Interviewer: The target is D-inositol 3-phosphate glycosyltransferase from Microbacterium sp.

Target sequence: MLARHYPRTQAMTTVISNGVDTTRFTVPSEAERRDARSAIGVGDQDPLALFVGHEFDRKGLFVVLAALDELQDLRLHVVGGSPAAIDRARTQTRDRGLSGRVSFAGVGDPRSAYVAADVLVVPSRYEAAPLVLIEALSTGVPFVSGTSGIGADLIAQGAPGVACDIEYESVARAVRAMISRRSEEGRPLSQERCRAVASRYDWTPIARQYVDLARDVMRR

Starting binder sequence: MRRREVRIDVEFEEGGEEKPFEPVVTFVSDDDDDDDDEDVTIDFDPKNRPKNANTLTATAHRV

Structure prediction before any mutation:
Amino acid sequence: MLARHYPRTQAMTTVISNGVDTTRFTVPSEAERRDARSAIGVGDQDPLALFVGHEFDRKGLFVVLAALDELQDLRLHVVGGSPAAIDRARTQTRDRGLSGRVSFAGVGDPRSAYVAADVLVVPSRYEAAPLVLIEALSTGVPFVSGTSGIGADLIAQGAPGVACDIEYESVARAVRAMISRRSEEGRPLSQERCRAVASRYDWTPIARQYVDLARDVMRR
Amino acid sequence: MRRREVRIDVEFEEGGEEKPFEPVVTFVSDDDDDDDDEDVTIDFDPKNRPKNANTLTATAHRV
């Protein structure tokens, strides 16, 4: 990679959000949702939480596992993780008596998992898994995140989401709140609210920000 | 015809990719045209986007 050096008086710097393909991540048909859930072994009435990430400790997976003790009937599907990380997580799942409630997909394209899910849960102290909150929203899936990072910004923009503390009781309350809220307003309206926020992160509006930056530097 | 390009350097925490994500904005106008009717295009490949960052630091340079 070659670095290009410019005089400081001829440069402008800004922060621009990363983009999401909102055509690839879009609200599924009822048939698509049913098929994706069937592939995971989840029935139409089973609440399904999704976790996406590779660094299970850092992204709060084990706090989510602890929260499952207080979330009767909730299934958890996990996308990501090395084989060794998954083996450790399976052991904790078994030790907690949760083997029938947790599934592990390994590394892969999370698109079908978003299609299946009722809520994305990634309670992280650090910047949450890049792009996963926006991808979930774009697919019509609300989220539970930690109190900092992009999740708080998305909630401030009106996204269906709950920020929680990184401990199992707070995660459980947040998940319960999101499932209840989605049930009360109905999935179509919940999906519409998710999409409304996610659309701001499509590549079209993001590309416009790059154009605006270029215009600003040319004006100087 | 005037043609000007702005290359945008993008910084992110996860490196190691050989294909840089460097948007290029092109402005094209007629030499006789003093108004703001410029044709503007942007060239970048979304597949080269940084996969491990929610936000990016973008620096535009006037040449």
């Amino acid at each position: 990679m070659l670095a290009r050096h410019y005089p400081r008086t001829q440069a402008m710097t800004t922060v621009i959000s990363n983009g999401v393909d909102t055509t690839r991540f879009t609200v599924p048909s009822e048939a698509e949702r049913r098929d994706a859930r069937s592939a995971i072994g989840v029935g139409d009435q089973d609440p399904l939480a999704l976790f996406v990430g590779h660094e299970f400790d850092r992204k709060g997976l084990f706090v989510v596992l602890a929260a499952l003790d207080e979330l009767q009937d909730l299934r958890l599907h996990v996308v990501g993780g090395s084989p060794a990380a998954i083996d450790r997580a399976r052991t904790q799942t078994r030790d907690r008596g949760l083997s029938g409630r947790v599934s592990f997909a390994g590394v892969g394209d999370p698109r079908s998992a978003y299609v299946a899910a009722d809520v994305l849960v990634v309670p992280s102290r650090y910047e949450a898994a890049p792009l996963v909150l926006i991808e979930a929203l774009s697919t019509g899936v609300p989220f539970v995140s930690g109190t900092s990072g992009i999740g708080a910004d998305l909630i401030a923009q009106g996204a269906p989401g709950v920020a929680c503390d990184i401990e199992y009781e707070s995660v459980a309350r947040a998940v319960r709140a999101m499932i209840s809220r989605r049930s009360e307003e109905g999935r179509p309206l919940s999906q519409e609210r998710c999409r409304a926020v996610a659309s701001r992160y499509d590549w079209t509006p993001i590309a416009r920000q790059y154009v605006d930056l270029a215009r600003d530097v040319m004006r100087r | 015809m005037r043609r000007r390009e702005v290359r945008i350097d993008v910084e992110f925490e996860e490196g190691g990719e050989e294909k840089p994500f460097e948007p290029v904005v092109t402005f094209v106008s007629d030499d006789d045209d003093d108004d703001d009717d410029e044709d503007v295009t942007i060239d970048f490949d979304p597949k080269n986007r940084p996969k491990n960052a929610n936000t990016l630091t973008a620096t535009a340079h006037r040449v």

The structures and binding effects discussed here all come from computation; none has been measured.

The first variant has three edits: tryptophan in place of Phe27 on the binder's second strand, and asparagine in place of Thr55 and glutamine in place of Ala58, both on its fourth. How does it compare with the starting design?

Designer: It is far inferior by the score, so the starting design stays the parent. There, binder Phe27 packs on target Ala214 and Arg215, Thr55 on target Val15, and Ala58 on target Ile16 and Tyr210, with a backbone-to-backbone hydrogen bond to target Thr14. The variant has no reliably predicted pose, so its contacts can't be compared. Perhaps the larger, polar glutamine fits poorly where small Ala58 sat, but the three edits can't be separated.

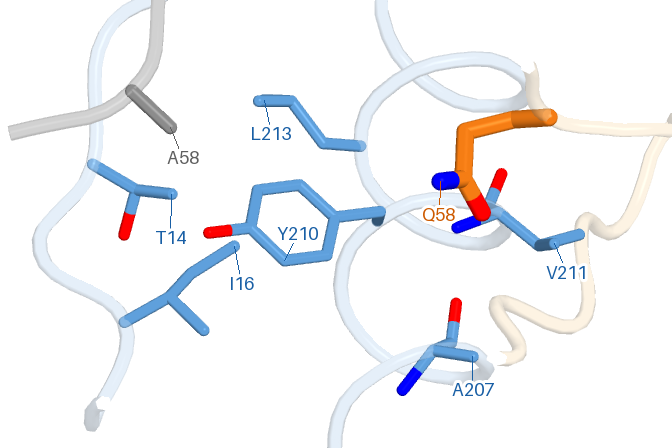
Glutamine in place of Ala58, laid onto the earlier design's pose, near target Thr14, Ile16 and Tyr210; the old side chain is gray, the new one orange and the target's residues blue. These views use one predicted model apiece and draw its polar contacts as dashes; a bond that most other predictions lack is treated as absent in the text.

Interviewer: Next, phenylalanine in place of Arg49, in the loop before the fourth strand. What does that do?

Designer: Predicted affinity is higher, and this variant becomes the parent. Arg49 packs on target Trp203; Phe49 keeps that contact and adds target Tyr210. Binder Phe44 also reaches Tyr210, while a few second-strand contacts disappear. A likely reason is that an aromatic ring suits this aromatic patch better than a charged chain does.

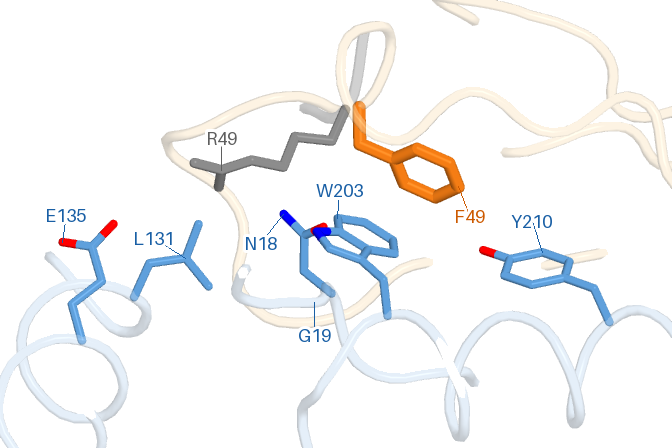
Phenylalanine in place of Arg49, with target Trp203 and Tyr210 among the residues drawn.

Interviewer: Now two edits together: tyrosine in place of Ile42 on the third strand, and threonine in place of Asn54 in the loop.

Designer: That pair is computed to be unfavorable, and the parent stands. Ile42 packs on target Val211; Tyr42 does too, and adds target Ala207. Thr54 keeps the backbone hydrogen bonds to target Ser17 and Asn18 and the packing on Pro130, and gains Ile150. Elsewhere, binder Phe44 no longer packs on target Trp203. The bulk of tyrosine may disturb its surroundings, though the pair leaves the cause open.

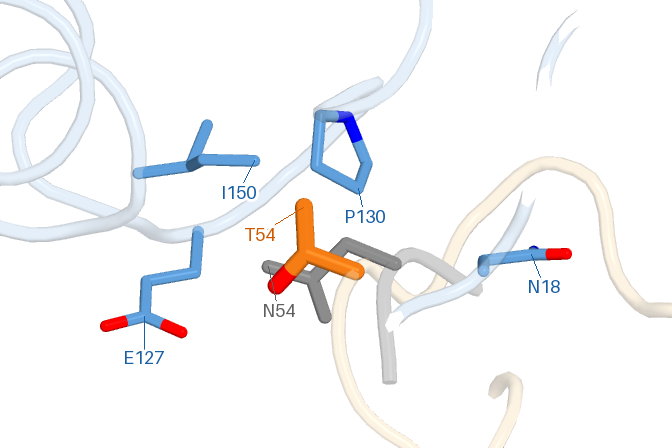
Threonine in place of Asn54, beside target Asn18, Pro130 and Ile150.

Interviewer: What about isoleucine in place of Val10 on the first strand, with glycine in place of Phe27 on the second?

Designer: This variant is inferior by the score, and the parent is kept. Val10 and Ile10 both pack on target Tyr210. Phe27 packs on target Ala214, Arg215 and Met218, whereas Gly27 has no steady contact with the target. Having no side chain, glycine probably leaves that patch uncovered, though the edit at position 10 was made alongside it.

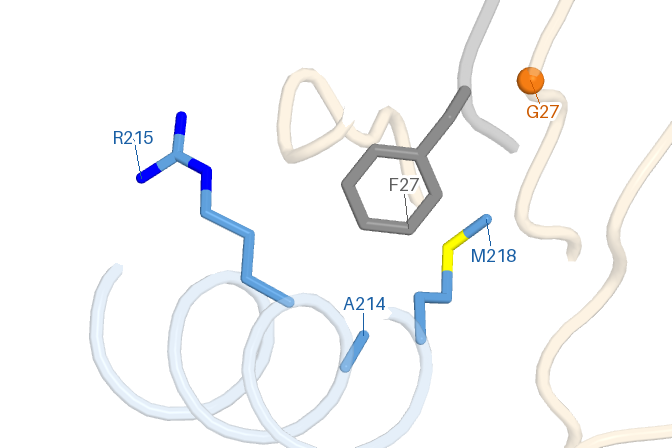
Glycine in place of Phe27, facing target Ala214, Arg215 and Met218.

Interviewer: Then a single edit near the end of the fourth strand: tyrosine in place of His61.

Designer: It is computed to be favorable, and the variant becomes the new parent. His61 only grazes target Gln10, Ala11 and Val217. Tyr61 packs firmly on target Tyr6, Pro7 and Ala11, plausibly because its larger ring covers more of this surface. Binder Asp9 also gains a salt bridge with target Arg4 and a hydrogen bond to target Tyr6.

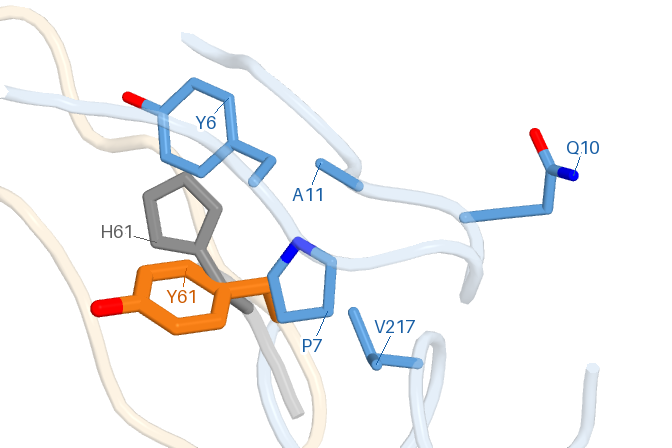
Tyrosine in place of His61, with target Tyr6, Pro7 and Ala11 among the residues drawn.

Interviewer: Two larger aromatics come next: tryptophan in place of Glu11 at the end of the first strand, and phenylalanine in place of Leu56 on the fourth.

Designer: By the score the variant is superior, so it replaces the parent. Glu11 has only marginal contact with target Arg4 and Tyr6, while Trp11 packs on Arg4. Phe56 keeps what Leu56 had: a backbone-to-backbone hydrogen bond with target Ile16 and packing on Asn18. Binder Asp9 gives up its salt bridge with Arg4. Trp11's broad ring may make up for that, but neither edit was tried alone.

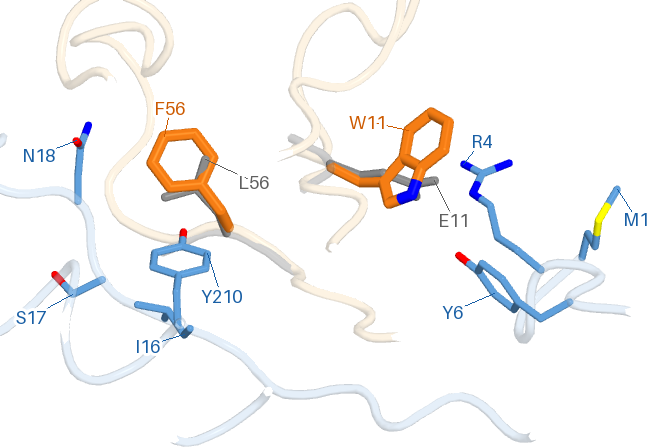
Phenylalanine in place of Leu56 and tryptophan in place of Glu11, with target Arg4, Ile16 and Asn18 among the residues drawn.

Interviewer: Position 42 again, this time methionine in place of Ile42 and nothing else.

Designer: Predicted affinity is lower, and the parent remains. Ile42 packs on target Tyr210 and Val211; Met42 keeps only Val211. Binder Val10, Val25 and Phe27 each drop a contact as well, although Arg62 gains a hydrogen bond. Methionine's flexible, unbranched chain may simply fill this spot less well than isoleucine.

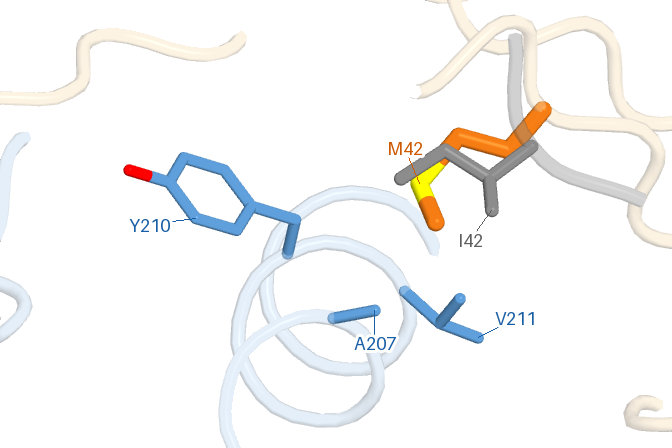
Methionine in place of Ile42, near target Ala207, Tyr210 and Val211.

Interviewer: And lysine in place of Ala53, in the loop?

Designer: The score barely moves, so the parent is retained. Residue 53 meets the target through its backbone, which hydrogen-bonds to target Asn18 with either residue. Lysine's side chain makes no steady contact, which would fit the flat result.

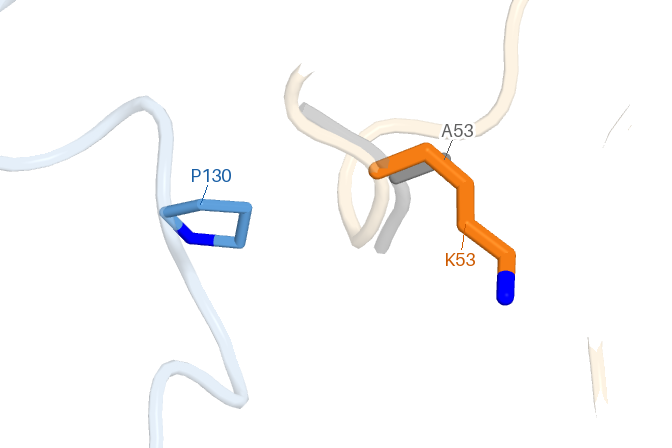
Lysine in place of Ala53, with target Pro130 drawn.

Interviewer: Here three edits arrive at once: aspartate in place of Val10, arginine in place of Ala53 and arginine in place of Asn54.

Designer: The variant is computed to be strongly unfavorable, and the parent is unchanged. Val10 packs on target Tyr210; Asp10 has no steady contact. Arg53 keeps the backbone hydrogen bond to target Asn18. Arg54 keeps one with Asn18 but not the one to Ser17, while gaining a salt bridge with target Asp153 and packing on Pro130 and Ile150. A charge at position 10, amid greasy contacts, is a plausible culprit, but the edits weren't separated.

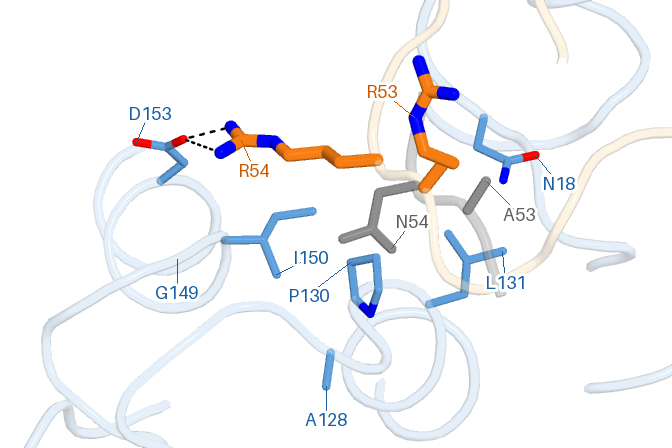
Arginine in place of both Asn54 and Ala53, with target Asn18, Pro130 and Asp153 among the residues drawn.

Interviewer: Glycine in place of Asn54, then, plus isoleucine in place of Thr57 on the fourth strand?

Designer: Inferior by the score; the parent holds. Gly54 keeps the backbone-to-backbone hydrogen bond with target Asn18 but not the one to Ser17. Thr57 only brushes target Thr13, Thr14 and Val15, while Ile57 packs on Leu2. Glycine's extra backbone freedom may loosen the loop, though either edit could be responsible.

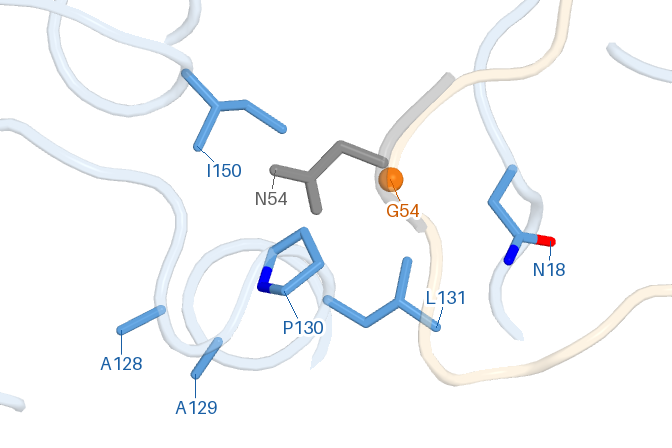
Glycine in place of Asn54, near target Asn18, Pro130 and Ile150.

Interviewer: A subtle one: serine in place of Thr55, at the start of the fourth strand.

Designer: It comes out about level with the parent, which is kept. Thr55 packs on target Val15, and Ser55 touches Val15 and its neighbors only lightly. Serine is merely a methyl group smaller, which probably explains how little changes.

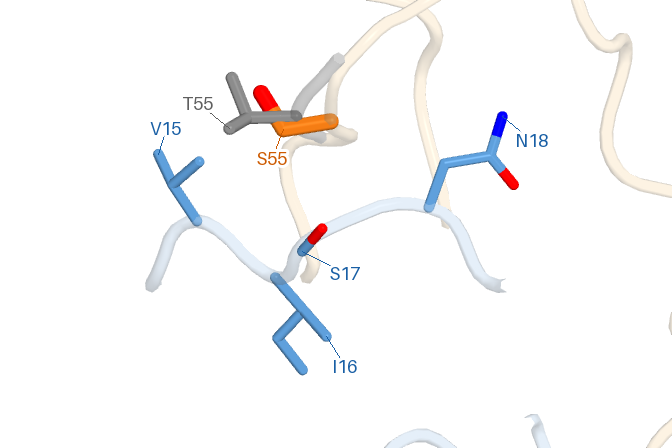
Serine in place of Thr55, beside target Val15, Ile16, Ser17 and Asn18.

Interviewer: Back on the first strand, phenylalanine in place of Ile8.

Designer: Predicted affinity is lower, so the parent stays. Ile8 packs on target Tyr210, and Phe8 adds Ala214. Yet binder Val10 no longer reaches Tyr210, Val25 no longer reaches Ala214, and Phe27 no longer reaches Arg215. The bigger ring may crowd its neighbors out of place.

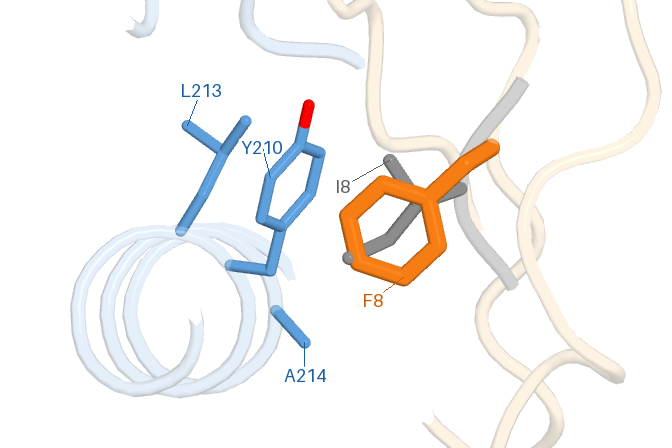
Phenylalanine in place of Ile8, facing target Tyr210, Leu213 and Ala214.

Interviewer: How about lysine in place of Pro46, in the loop after the third strand?

Designer: That is computed to be unfavorable, and the parent carries on. Pro46 packs on target Trp203; Lys46 does too, and adds a salt bridge with target Asp21. The local contacts therefore don't explain the result. Farther away, binder Arg4, Val10 and Val25 each lose packing on the helices.

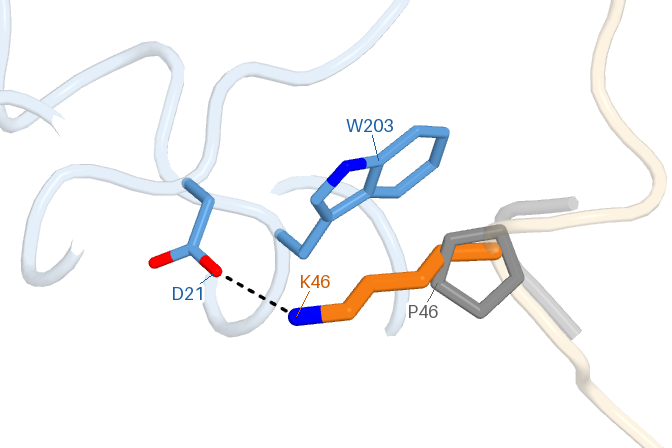
Lysine in place of Pro46, between target Asp21 and Trp203.

Interviewer: Now proline in place of Val40, on the third strand.

Designer: The variant scores as inferior, leaving the parent in place. Val40 packs on target Val211, and Pro40 adds Ala214 and Arg215, so local contact actually grows. But binder Arg4, Val10 and Val25 again lose theirs. Proline has no backbone N-H to offer a strand partner, so the sheet itself may suffer.

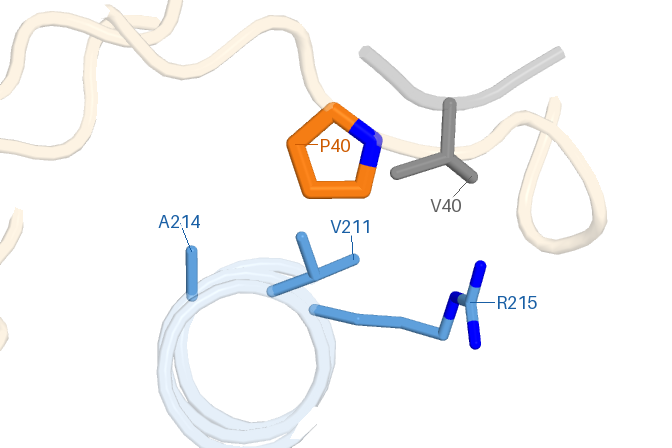
Proline in place of Val40, near target Val211, Ala214 and Arg215.

Interviewer: Three edits again: glutamine in place of Arg7 on the first strand, isoleucine in place of Pro23 on the second, and glutamate in place of Arg62 on the fourth.

Designer: Predicted affinity is higher, and this variant becomes the parent. Residue 7 has no steady target contact before or after. Pro23 has none either, but Ile23 packs on target Tyr210. Arg62 packs on target Val217, which Glu62 barely meets. Elsewhere, binder Arg4 gains a hydrogen bond to the backbone of target Met218, and Glu38 a salt bridge with target Arg215, while Val10 loses Tyr210. Ile23's greasy side chain may help, but credit can't be divided.

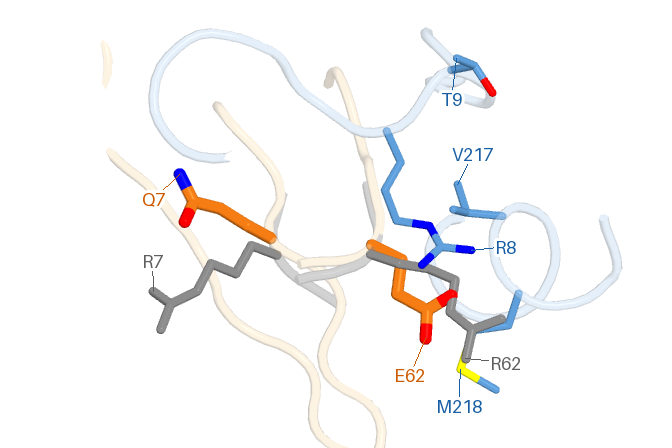
Glutamate in place of Arg62 and glutamine in place of Arg7, with target Arg8, Thr9, Val217 and Met218 drawn.

Interviewer: Which design is best overall?

Designer: That last variant, which is far superior to the starting design by the score and has a confidently predicted interface.

Final binder sequence: MRRREVQIDVWFEEGGEEKPFEIVVTFVSDDDDDDDDEDVTIDFDPKNFPKNANTFTATAYEV

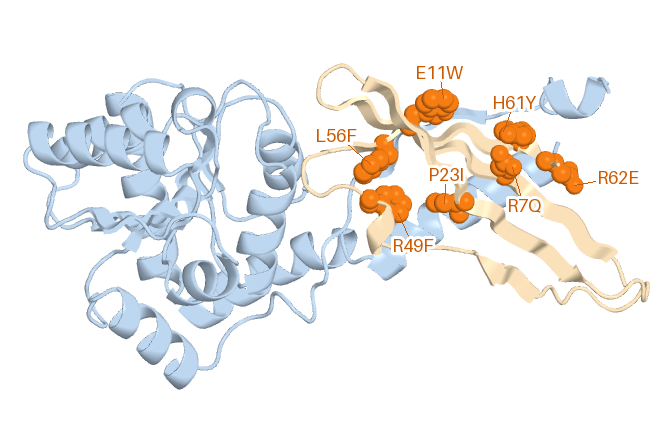
The whole final complex, with the target pale blue, the binder pale orange and the side chains that differ from the start shown as orange spheres.

Interviewer: So what does this target want from a binder?

Designer: The predictions favor a greasy sheet face against the target's helices, around Tyr210, Val211, Ala214 and Met218. Ile8 and Ile42 serve best as they are: phenylalanine at 8 and methionine at 42 are each unfavorable alone. Val40 is better than proline. Phe27 looks worth keeping, though both of its replacements came with other edits.

Around target Trp203, the predictions favor Phe49 over arginine and Pro46 over lysine, even though that lysine gains a salt bridge. Tyr61 suits the surface around target Pro7 and Ala11 better than histidine does. Trp11, Phe56 and Ile23 belong to successful combinations, so their individual worth is unproven.

The fourth strand and the loop before it hold the target's strand through backbone hydrogen bonds. Small Ala58 seems suited there, and Asn54 is best left alone, since every variant changing it is inferior, though always with another edit present. Positions 53 and 55 tolerate lysine and serine, respectively, with little effect. What to avoid is a charge at position 10, most likely, and any swap judged only by the local contact it adds: several gain one and still score worse.